The target is large ribosomal subunit protein bL17: MRHRIAHRKLNMPVSHRKALLKSLACSLFINKRIKTSLARAKEAQKIIERIITISKKDDTASRRLAFSYLQSKEAVKALYSEELNPVRERNGGYTRIVKIGPRKGDGAEMAVLELVF

The starting binder is a nanobody, numbered sequentially like the target: QVQLQESGGGLVQAGGSLRLSCAASGYTFSFEYMGWYRQAPGKEREFVAAIYLYGVTDYADSVKGRFTISRDNAKNTVYLQMNSLKPEDTAVYYCAAAEYPDEPYGYWGQGTQVTVSS

Here is the predicted structure of the unmutated complex.
């Protein structure tokens, strides 16, 4: 059983929102689905769909641009993998968000963000 | 039961280096978020550096270029390499970890003292 004292607030600075969104994007491309707050899922979805659009061309410039968003070689490798070809071949609608109810602690509405194959 | 244990603190001259370690026990999976915070006497705890599971990092402006965060996911351990230390880096350094990247709560270590003398 988790103790409330062991689960203290992290006090994540607002300036780290960009790093959080990059990490969510990396996790999505590597794992195909992620769980996060609804607010973060909506923010990440915008960035993720832009990255998918960039990835429709596979050239040095597009890979460098994707890396600038993701800052993870593993995530860029996953993005350009054959496994994600069905996602890239879509004409929009690359991801979906499924609401899954509030979390403990702050009661934030949670969601699953996933790739559409 | 999850526990975080910091090590590597101590007394060092200005311009010197220290490497902090924080090992997590009681958790089978890799944490999505691991980070370092610090608290000087009479001040609030402040963010220093964070690293996410797949290598995304972030740093406070005051430590950029001097501190490097890294992690070993197999050992559930996060490191802070601290170079070019200044007296204003003197603080208790706390390790933190979270199971989810957007989780408002996490686990904290007991802290390790870093003292930088001029």
């Amino acid at each position: 059983m988790r103790h409330r004292i062991a689960h203290r607030k992290l006090n994540m600075p607002v300036s780290h929102r960009k790093a959080l969104l990059k990490s969510l994007a990396c996790s999505l491309f590597i794992n195909k689905r992620i769980k996060t707050s609804l607010a973060r899922a909506k923010e990440a979805q915008k960035i993720i769909e832009r990255i998918i659009t960039i990835s429709k061309k596979d050239d040095t410039a597009s890979r460098r641009l994707a890396f600038s968003y993701l800052q993870s070689k593993e995530a860029v490798k996953a993005l350009y993998s054959e496994e994600l070809n069905p996602v890239r071949e879509r004409n929009g609608g690359y991801t979906r968000i499924v609401k899954i109810g509030p979390r403990k602690g702050d009661g934030a509405e949670m969601a699953v963000l996933e790739l559409v194959f | 039961q999850v526990q975080l244990q910091e090590s590597g603190g101590g007394l060092v001259q200005a311009g010197g280096s220290l490497r902090l370690s924080c090992a997590a026990s009681g958790y089978t999976f890799s944490f999505e978020y691991m980070g370092w915070y610090r608290q000087a006497p009479g001040k609030e705890r402040e963010f220093v550096a964070a690293i996410y599971l797949y290598g995304v990092t972030d740093y406070a402006d005051s430590v950029k270029g001097r501190f490097t965060i890294s992690r070993d996911n197999a050992k559930n351990t996060v490191y802070l390499q601290m170079n070019s230390l200044k007296p204003e880096d003197t603080a208790v350094y706390y390790c933190a970890a979270a199971e989810y990247p957007d989780e408002p709560y996490g686990y904290w270590g007991q802290g390790t003292q870093v003292t930088v003398s001029s």

All structures and all changes in binding described here are computed predictions, and none has been checked by measurement.

## Step 1: Positions 52 and 102

Problem: What does Y52K/D102S, in the binder's CDR2 and CDR3 loops, do to the starting design?

Solution: Computed binding falls sharply, so the starting design stays. Binder Tyr52 originally rests on Ala19, Leu20 and Ser23 of a target helix, while binder Asp102 hydrogen-bonds to target Thr36 and Ser37 and lies against Arg40. The variant cannot be placed reliably. Lysine probably suits that largely nonpolar helix patch poorly, and serine lacks aspartate's charge, but their effects cannot be separated.

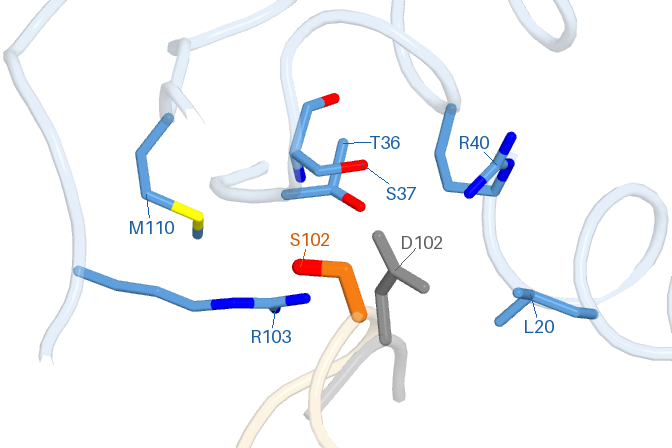
D102S is overlaid on the earlier pose near target Thr36, Ser37, Arg40 and Arg103, with the old side chain gray, the new one orange and target residues blue. Only one of the repeated predictions is pictured each time, with dashes for its possible hydrogen bonds; only those that persist from model to model count as bonds in the text.

## Step 2: Positions 59 and 106

Problem: How does Y59S/G106I, in CDR2 and CDR3, compare with the starting design?

Solution: It is a poorer predicted binder and is set aside. Binder position 59 has no lasting target contact in either form. Gly106 forms a backbone hydrogen bond with target Arg8, whereas Ile106 leans on target Leu10 instead. The branched side chain may disturb the backbone pairing, though Ser59 could also matter indirectly.

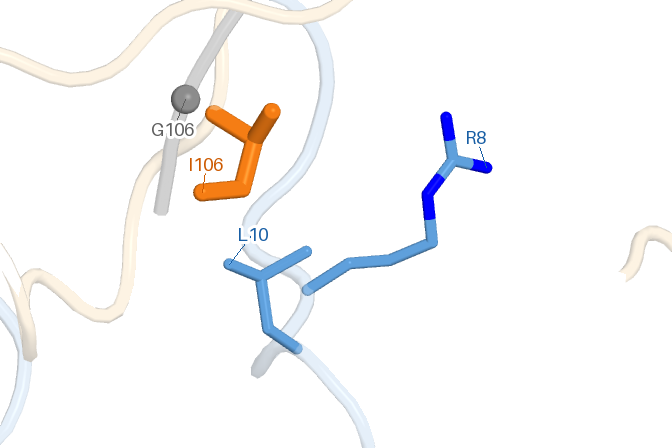
G106I is shown with target Arg8 and Leu10.

## Step 3: Position 58

Problem: What follows from lengthening an acidic CDR2 side chain with D58E?

Solution: Predicted binding is essentially unchanged, and Asp58 is retained. Binder Asp58 hydrogen-bonds to target His16, while glutamate bonds to neighboring Ser15, and both touch Ala19. One polar partner appears to substitute for another on the same helix.

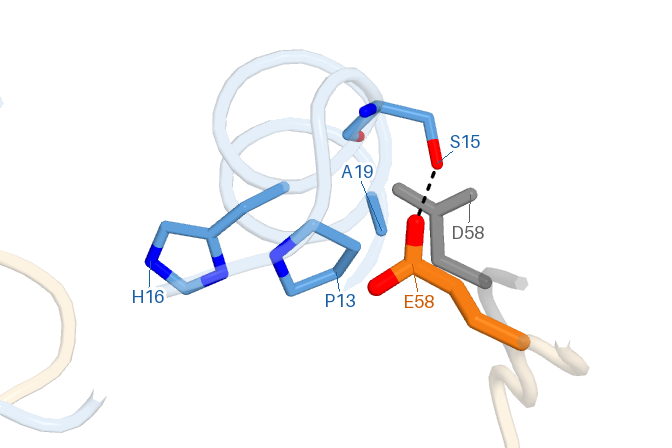
D58E is shown with target Ser15, His16 and Ala19.

## Step 4: Positions 58 and 102

Problem: How does the starting design respond when two aspartates become serine in D58S/D102S?

Solution: The modelled interaction gets weaker, and neither replacement is kept. The aspartates ordinarily bond to target His16 and to Thr36 and Ser37, respectively, but the variant has no dependable pose. Short, neutral serine may be unable to maintain those links. Ser102 has now appeared in two losing pairs, which is suggestive without isolating it.

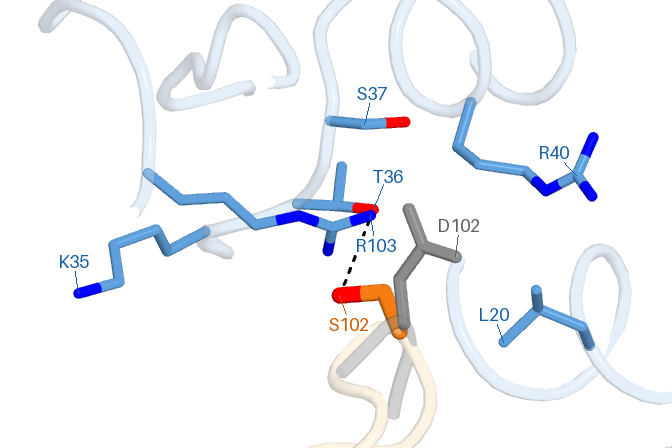
D102S is shown with target Thr36, Ser37, Arg40 and Arg103.

## Step 5: Positions 52 and 104

Problem: What is the effect of Y52R/P104A, in CDR2 and CDR3?

Solution: The pair is predicted to impair binding severely, leaving the starting design ahead. Binder Pro104 pairs its backbone with target Leu10 and touches Arg103, but the variant's contacts are too uncertain to compare. Like lysine, arginine at 52 would bring a charge to target Ala19 and Leu20, and alanine may also loosen CDR3.

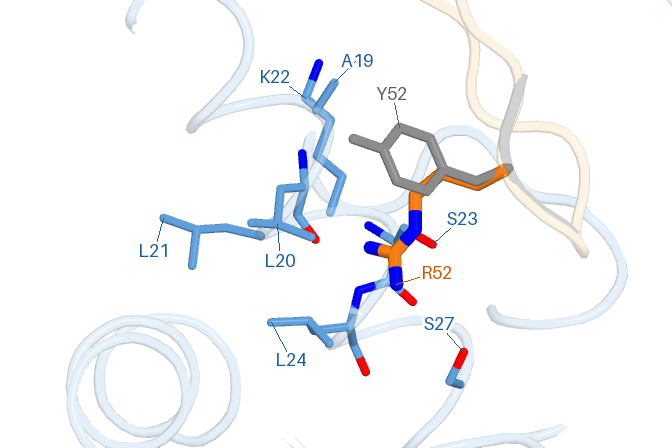
Y52R is overlaid on the earlier pose beside target Ala19, Leu20 and Ser23.

## Step 6: Positions 52 and 104

Problem: What if the same positions instead receive Y52W/P104Y?

Solution: Computed binding goes up, making this the best design so far. Binder Trp52 keeps the contacts with target Ala19, Leu20 and Ser23 and extends to His16. Tyr104 preserves the backbone bond to target Leu10 while exchanging Arg103 for Asp106. Binder Tyr33 and Asp58 also gain hydrogen bonds to target His16 and Ser15, respectively. Broader coverage of the helix is a plausible cause, although the credit belongs to the pair.

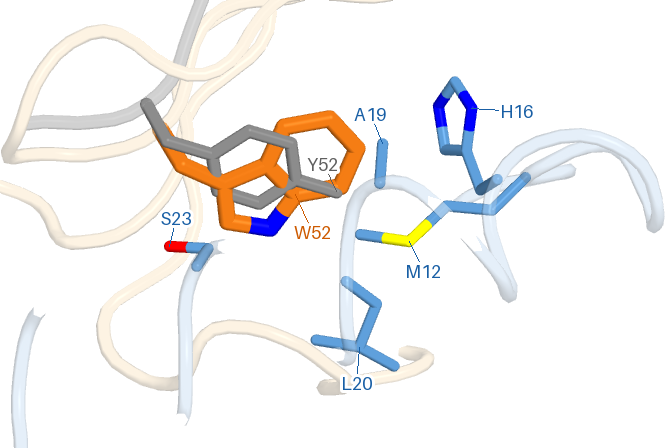
Y52W is shown with target His16, Ala19, Leu20 and Ser23.

## Step 7: Position 101

Problem: With Trp52 and Tyr104 in place, what does P101Y in CDR3 do?

Solution: Predicted binding is reduced, so proline stays. Binder Pro101 sits against target Leu20 and Leu24, while tyrosine only grazes Thr36. Neighboring binder Asp102 loses its side-chain bond to target Ser37 and its contacts with Leu20 and Arg40. A new salt bridge from binder Glu103 to Arg40 does not make up for this, suggesting that proline helps position the loop.

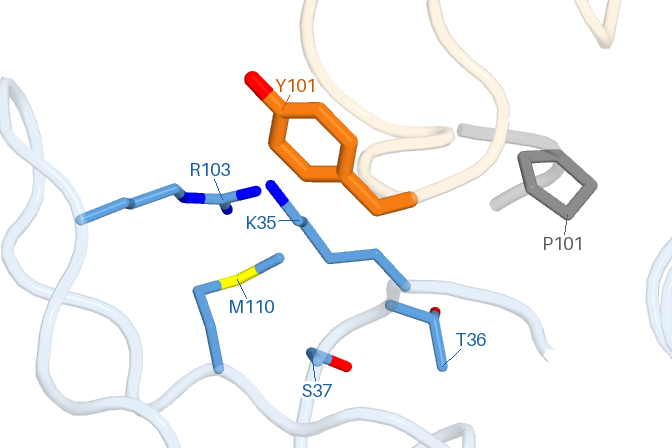
P101Y is shown near target Lys35, Thr36 and Ser37, with the old binder overlaid on the new pose.

## Step 8: Positions 105 and 106

Problem: How does Y105W/G106Y, which adds aromatic bulk to CDR3, affect the best design so far?

Solution: Computed binding holds about level, and the pair is not adopted. Binder Tyr105 lies along target His7, Arg8 and Lys9, and Gly106 bonds to the Arg8 backbone. Neither new residue makes a persistent contact, and binder Tyr104 loses its backbone bond to target Leu10. This stretch of the interface may therefore be dispensable, so the lost bond in step 2 is unlikely to explain that result alone.

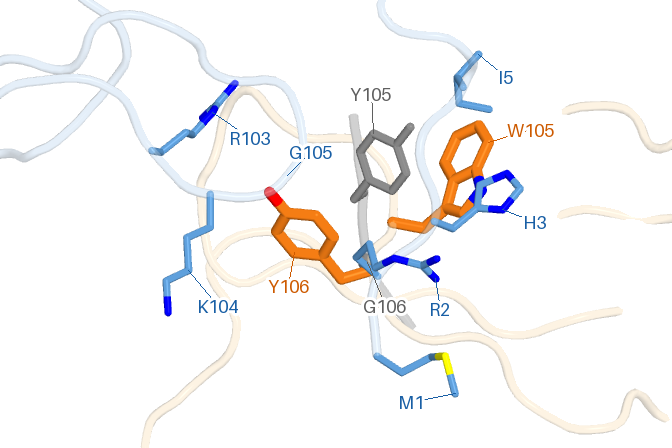
Y105W/G106Y is shown near target Arg2, His3 and Ile5, with the old binder overlaid on the new pose.

## Step 9: Position 54

Problem: What happens when Y54V shrinks a CDR2 side chain?

Solution: The modelled interaction gets stronger, and Val54 joins the best design so far. Binder Tyr54 touches target Cys26, Ser27 and Ile30 and hydrogen-bonds to Asn31. Valine gives up Ile30 and Asn31, keeps Cys26 and Ser27, and adds Ser23, while binder Asp58 regains contact with target Ala19. A compact nonpolar group may let CDR2 settle against the helix more comfortably, outweighing the lost hydrogen bond.

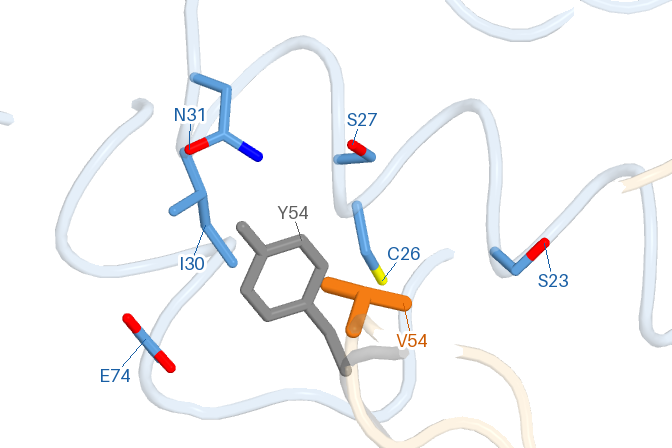
Y54V is shown with target Ser23, Cys26, Ser27, Ile30 and Asn31.

## Step 10: Positions 101 and 103

Problem: How does the Val54 design fare with P101W/E103M in CDR3?

Solution: It becomes a much poorer predicted binder, and both replacements are dropped. Binder Trp101 spreads over target Leu20, Ser23, Leu24 and Ser27, where proline touches only Leu24. Met103 rests on target Met12 and His16, whereas glutamate merely skims the surface. The added contacts do not explain the decline, although losing proline's rigidity or glutamate's charge might.

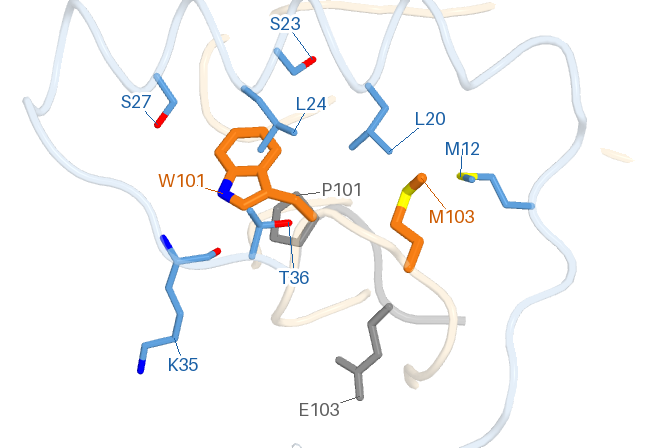
P101W/E103M is shown with target Met12, Leu20, Ser23, Leu24 and Ser27.

## Step 11: Position 52

Problem: What does the single CDR2 replacement W52L do?

Solution: Computed binding drops steeply, so tryptophan remains. Binder Trp52 spans target His16, Ala19, Leu20 and Ser23, and with leucine no trustworthy pose emerges. Because this replacement stands alone, it suggests that hydrophobicity is insufficient here. The helix seems to need a broad, flat ring, which also fits the lysine and arginine results.

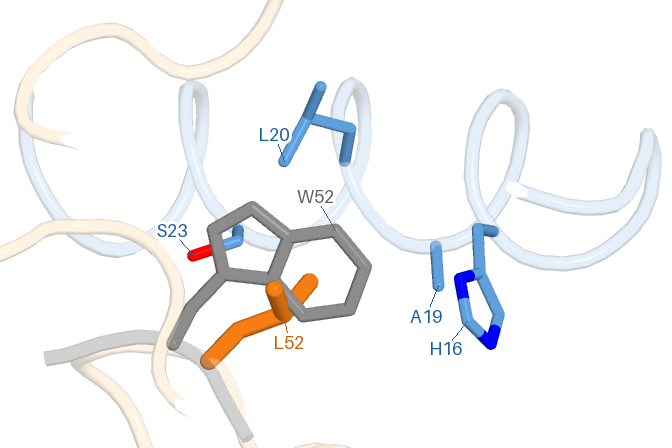
W52L is shown with target His16, Ala19, Leu20 and Ser23.

## Step 12: Positions 57 and 100

Problem: What comes of T57N/Y100Q, in CDR2 and CDR3?

Solution: Predicted binding is greatly reduced, and the pair is discarded. Binder position 57 only brushes target Ala19 in either form. Tyr100 lies against Lys35 and Met110 on the target's strands, and glutamine trades those contacts for a hydrogen bond to target Arg103. Losing the ring's packing is the likelier cause, though Asn57 is not tested separately.

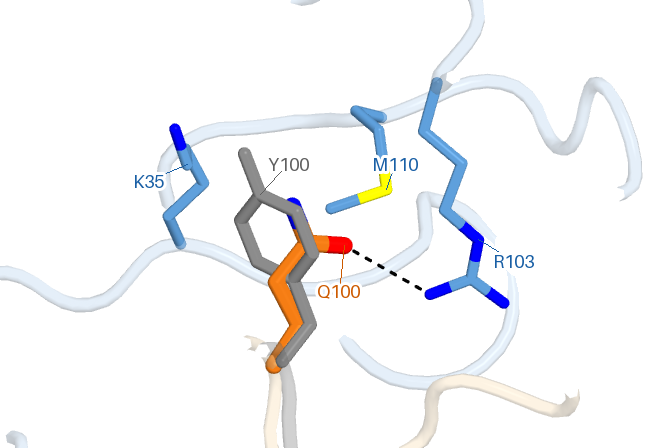
Y100Q is shown with target Lys35, Arg103 and Met110.

## Step 13: Positions 101 and 104

Problem: How does P101G/Y104F in CDR3 compare with the best design so far?

Solution: The modelled interaction is far weaker, so Pro101 and Tyr104 stay. These binder residues ordinarily touch target Leu24 and bond to the Leu10 backbone, respectively, but the variant's placement is uncertain. Phenylalanine removes only a hydroxyl, whereas glycine makes a constrained backbone flexible. Glycine is thus the stronger suspect, though the pair cannot establish that.

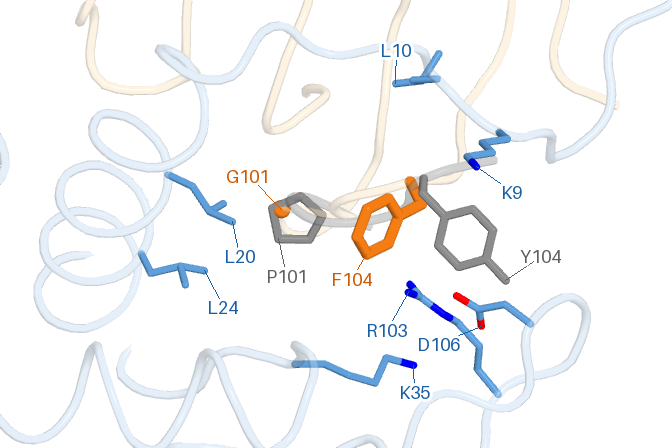
P101G/Y104F is shown with target Leu10, Leu20 and Leu24.

## Step 14: Positions 32 and 105

Problem: What is the result of E32Q/Y105H, in CDR1 and CDR3?

Solution: The pair is predicted to improve binding and enters the best design so far. Binder Glu32 has no stable contact, and Gln32 only grazes target Ile34. His105 lightly touches target Arg8 and Leu10, giving up tyrosine's packing along His7, Arg8 and Lys9. The binder shifts, losing its backbone bonds to target Arg8 and Leu10, while framework Tyr37 and Phe47 reach target Met12 and Asp58 packs against target Ser15. The gain may come from this repositioning, since the new side chains contribute little direct contact.

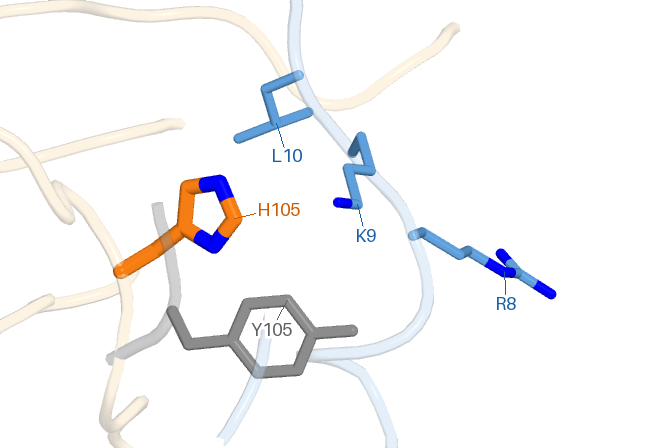
Y105H is shown with target Arg8, Lys9 and Leu10, with the old binder overlaid on the new pose.

## Step 15: Positions 54 and 104

Problem: With Gln32 and His105 present, what does restoring two starting residues through V54Y/Y104P do?

Solution: Computed binding goes down substantially, and the reversal is not kept. Binder Tyr54 recovers its bond to target Asn31 but leaves Ser23. Pro104 restores the backbone bond to target Leu10 but lacks Tyr104's current contact with His16. The pose moves, and binder Tyr37 and Phe47 lose target Met12. Regained hydrogen bonds apparently do not compensate, consistent with the preference for valine in step 9.

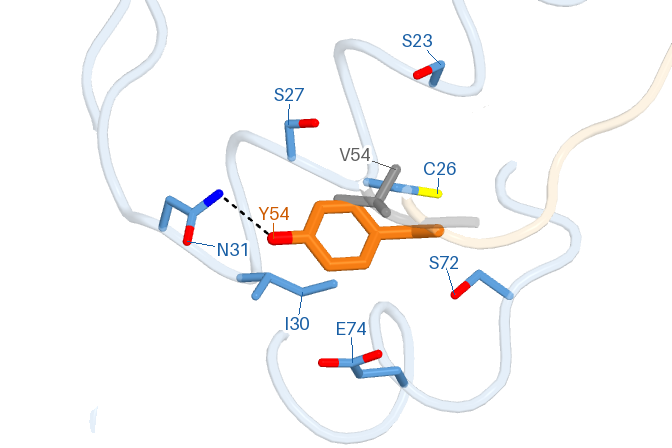
V54Y is shown with target Ser23, Cys26, Ser27, Ile30 and Asn31.

## Step 16: Positions 54 and 58

Problem: How does V54S/D58R, both in CDR2, change the best design so far?

Solution: Predicted binding suffers badly, so Val54 and Asp58 remain. Binder Ser54 hydrogen-bonds to target Ser23 but loses Cys26 and Ser27. Arg58 keeps target Ser15 and Ala19 but abandons aspartate's bonds to His16. The binder shifts, and its Tyr37 and Phe47 leave target Met12. Reduced helix packing and charge reversal could each contribute.

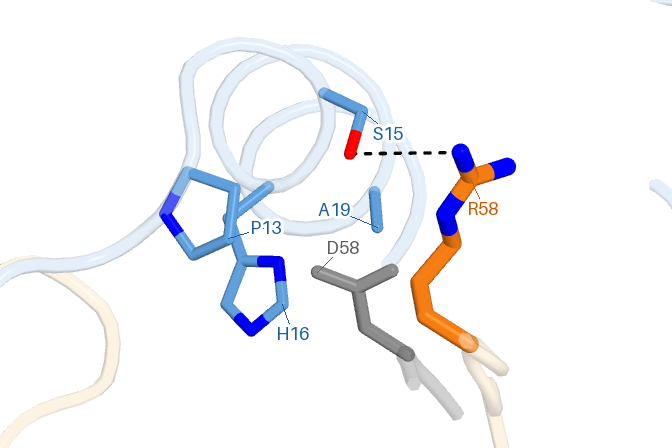
D58R is shown with target Ser15, His16 and Ala19.

## Step 17: Position 103

Problem: What does shortening an acidic CDR3 side chain with E103D do?

Solution: The result is a poorer predicted binder, and glutamate is kept. Binder Glu103 just brushes target Arg103. Aspartate sits more closely against it but also approaches the negative charge of target Asp106. Repulsion may drive the accompanying shift, which costs the framework contacts with target Met12 and binder Asp58's bond to target Ser15.

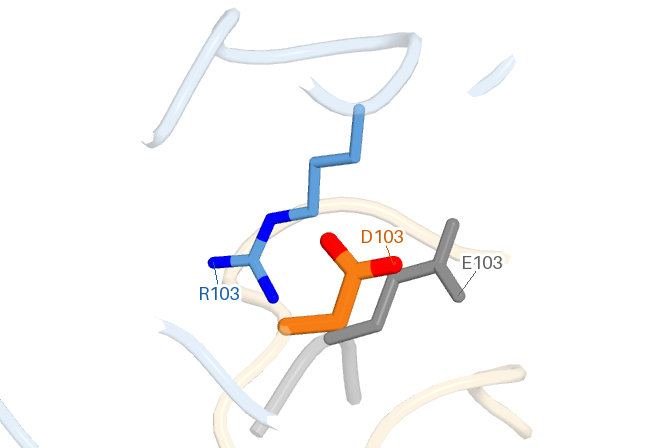
E103D is shown with target Arg103.

## Step 18: Positions 100 and 101

Problem: What is the effect of Y100F/P101T in CDR3?

Solution: The modelled interaction weakens greatly, and neither replacement is adopted. Binder Tyr100 rests on target Lys35, Arg103 and Met110, and Pro101 on Leu24 and Thr36. Both new residues only skim Lys35, and the shifted binder loses its framework contacts with target Met12. Removing proline may again unsettle the loop, but the missing hydroxyl could also matter.

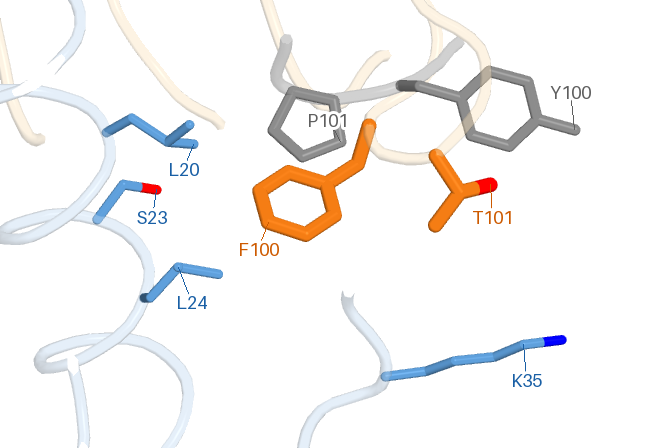
Y100F/P101T is shown with target Leu20, Leu24 and Lys35, with the old binder overlaid on the new pose.

## The resulting design

The best design overall comes from step 14 and carries E32Q/Y52W/Y54V/P104Y/Y105H. Its predicted binding is far better than that of the starting design, and its interface is modelled with confidence.

Its sequence is: QVQLQESGGGLVQAGGSLRLSCAASGYTFSFQYMGWYRQAPGKEREFVAAIWLVGVTDYADSVKGRFTISRDNAKNTVYLQMNSLKPEDTAVYYCAAAEYPDEYHGYWGQGTQVTVSS

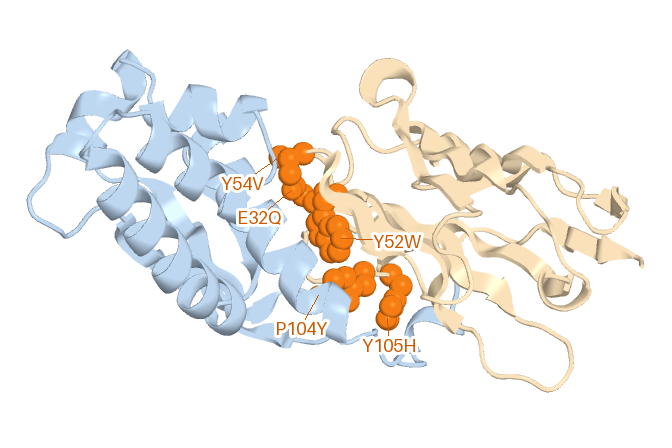
The whole final complex is shown with the target pale blue, the binder pale orange and the side chains that differ from the start as orange spheres.

## What this target wants

Along the target helix from Ser15 to Ser27, the predictions favor a broad aromatic ring at binder position 52, compact valine at 54, and an acidic side chain at 58 to hydrogen-bond with Ser15 or His16. Binder Tyr33 and Tyr104 also meet His16, while framework Tyr37 and Phe47 cover target Met12.

Toward the target's strands, they favor binder Tyr100 against Lys35 and Met110, rigid Pro101 beside Leu24 and Thr36, and Asp102, which bonds to Thr36 and Ser37 and forms a salt bridge with target Arg103. The evidence for Tyr100 and Asp102 comes only from paired replacements, as does that for Gln32 and His105.

The predictions argue against leucine at binder position 52, tyrosine at 54 or 101, and aspartate at 103. With less certainty, they also disfavor a positive charge at 52 or 58 and any other replacement of Pro101. Backbone pairing with target Arg8 and Leu10 appears expendable, and extra contacts offer no predicted benefit in themselves.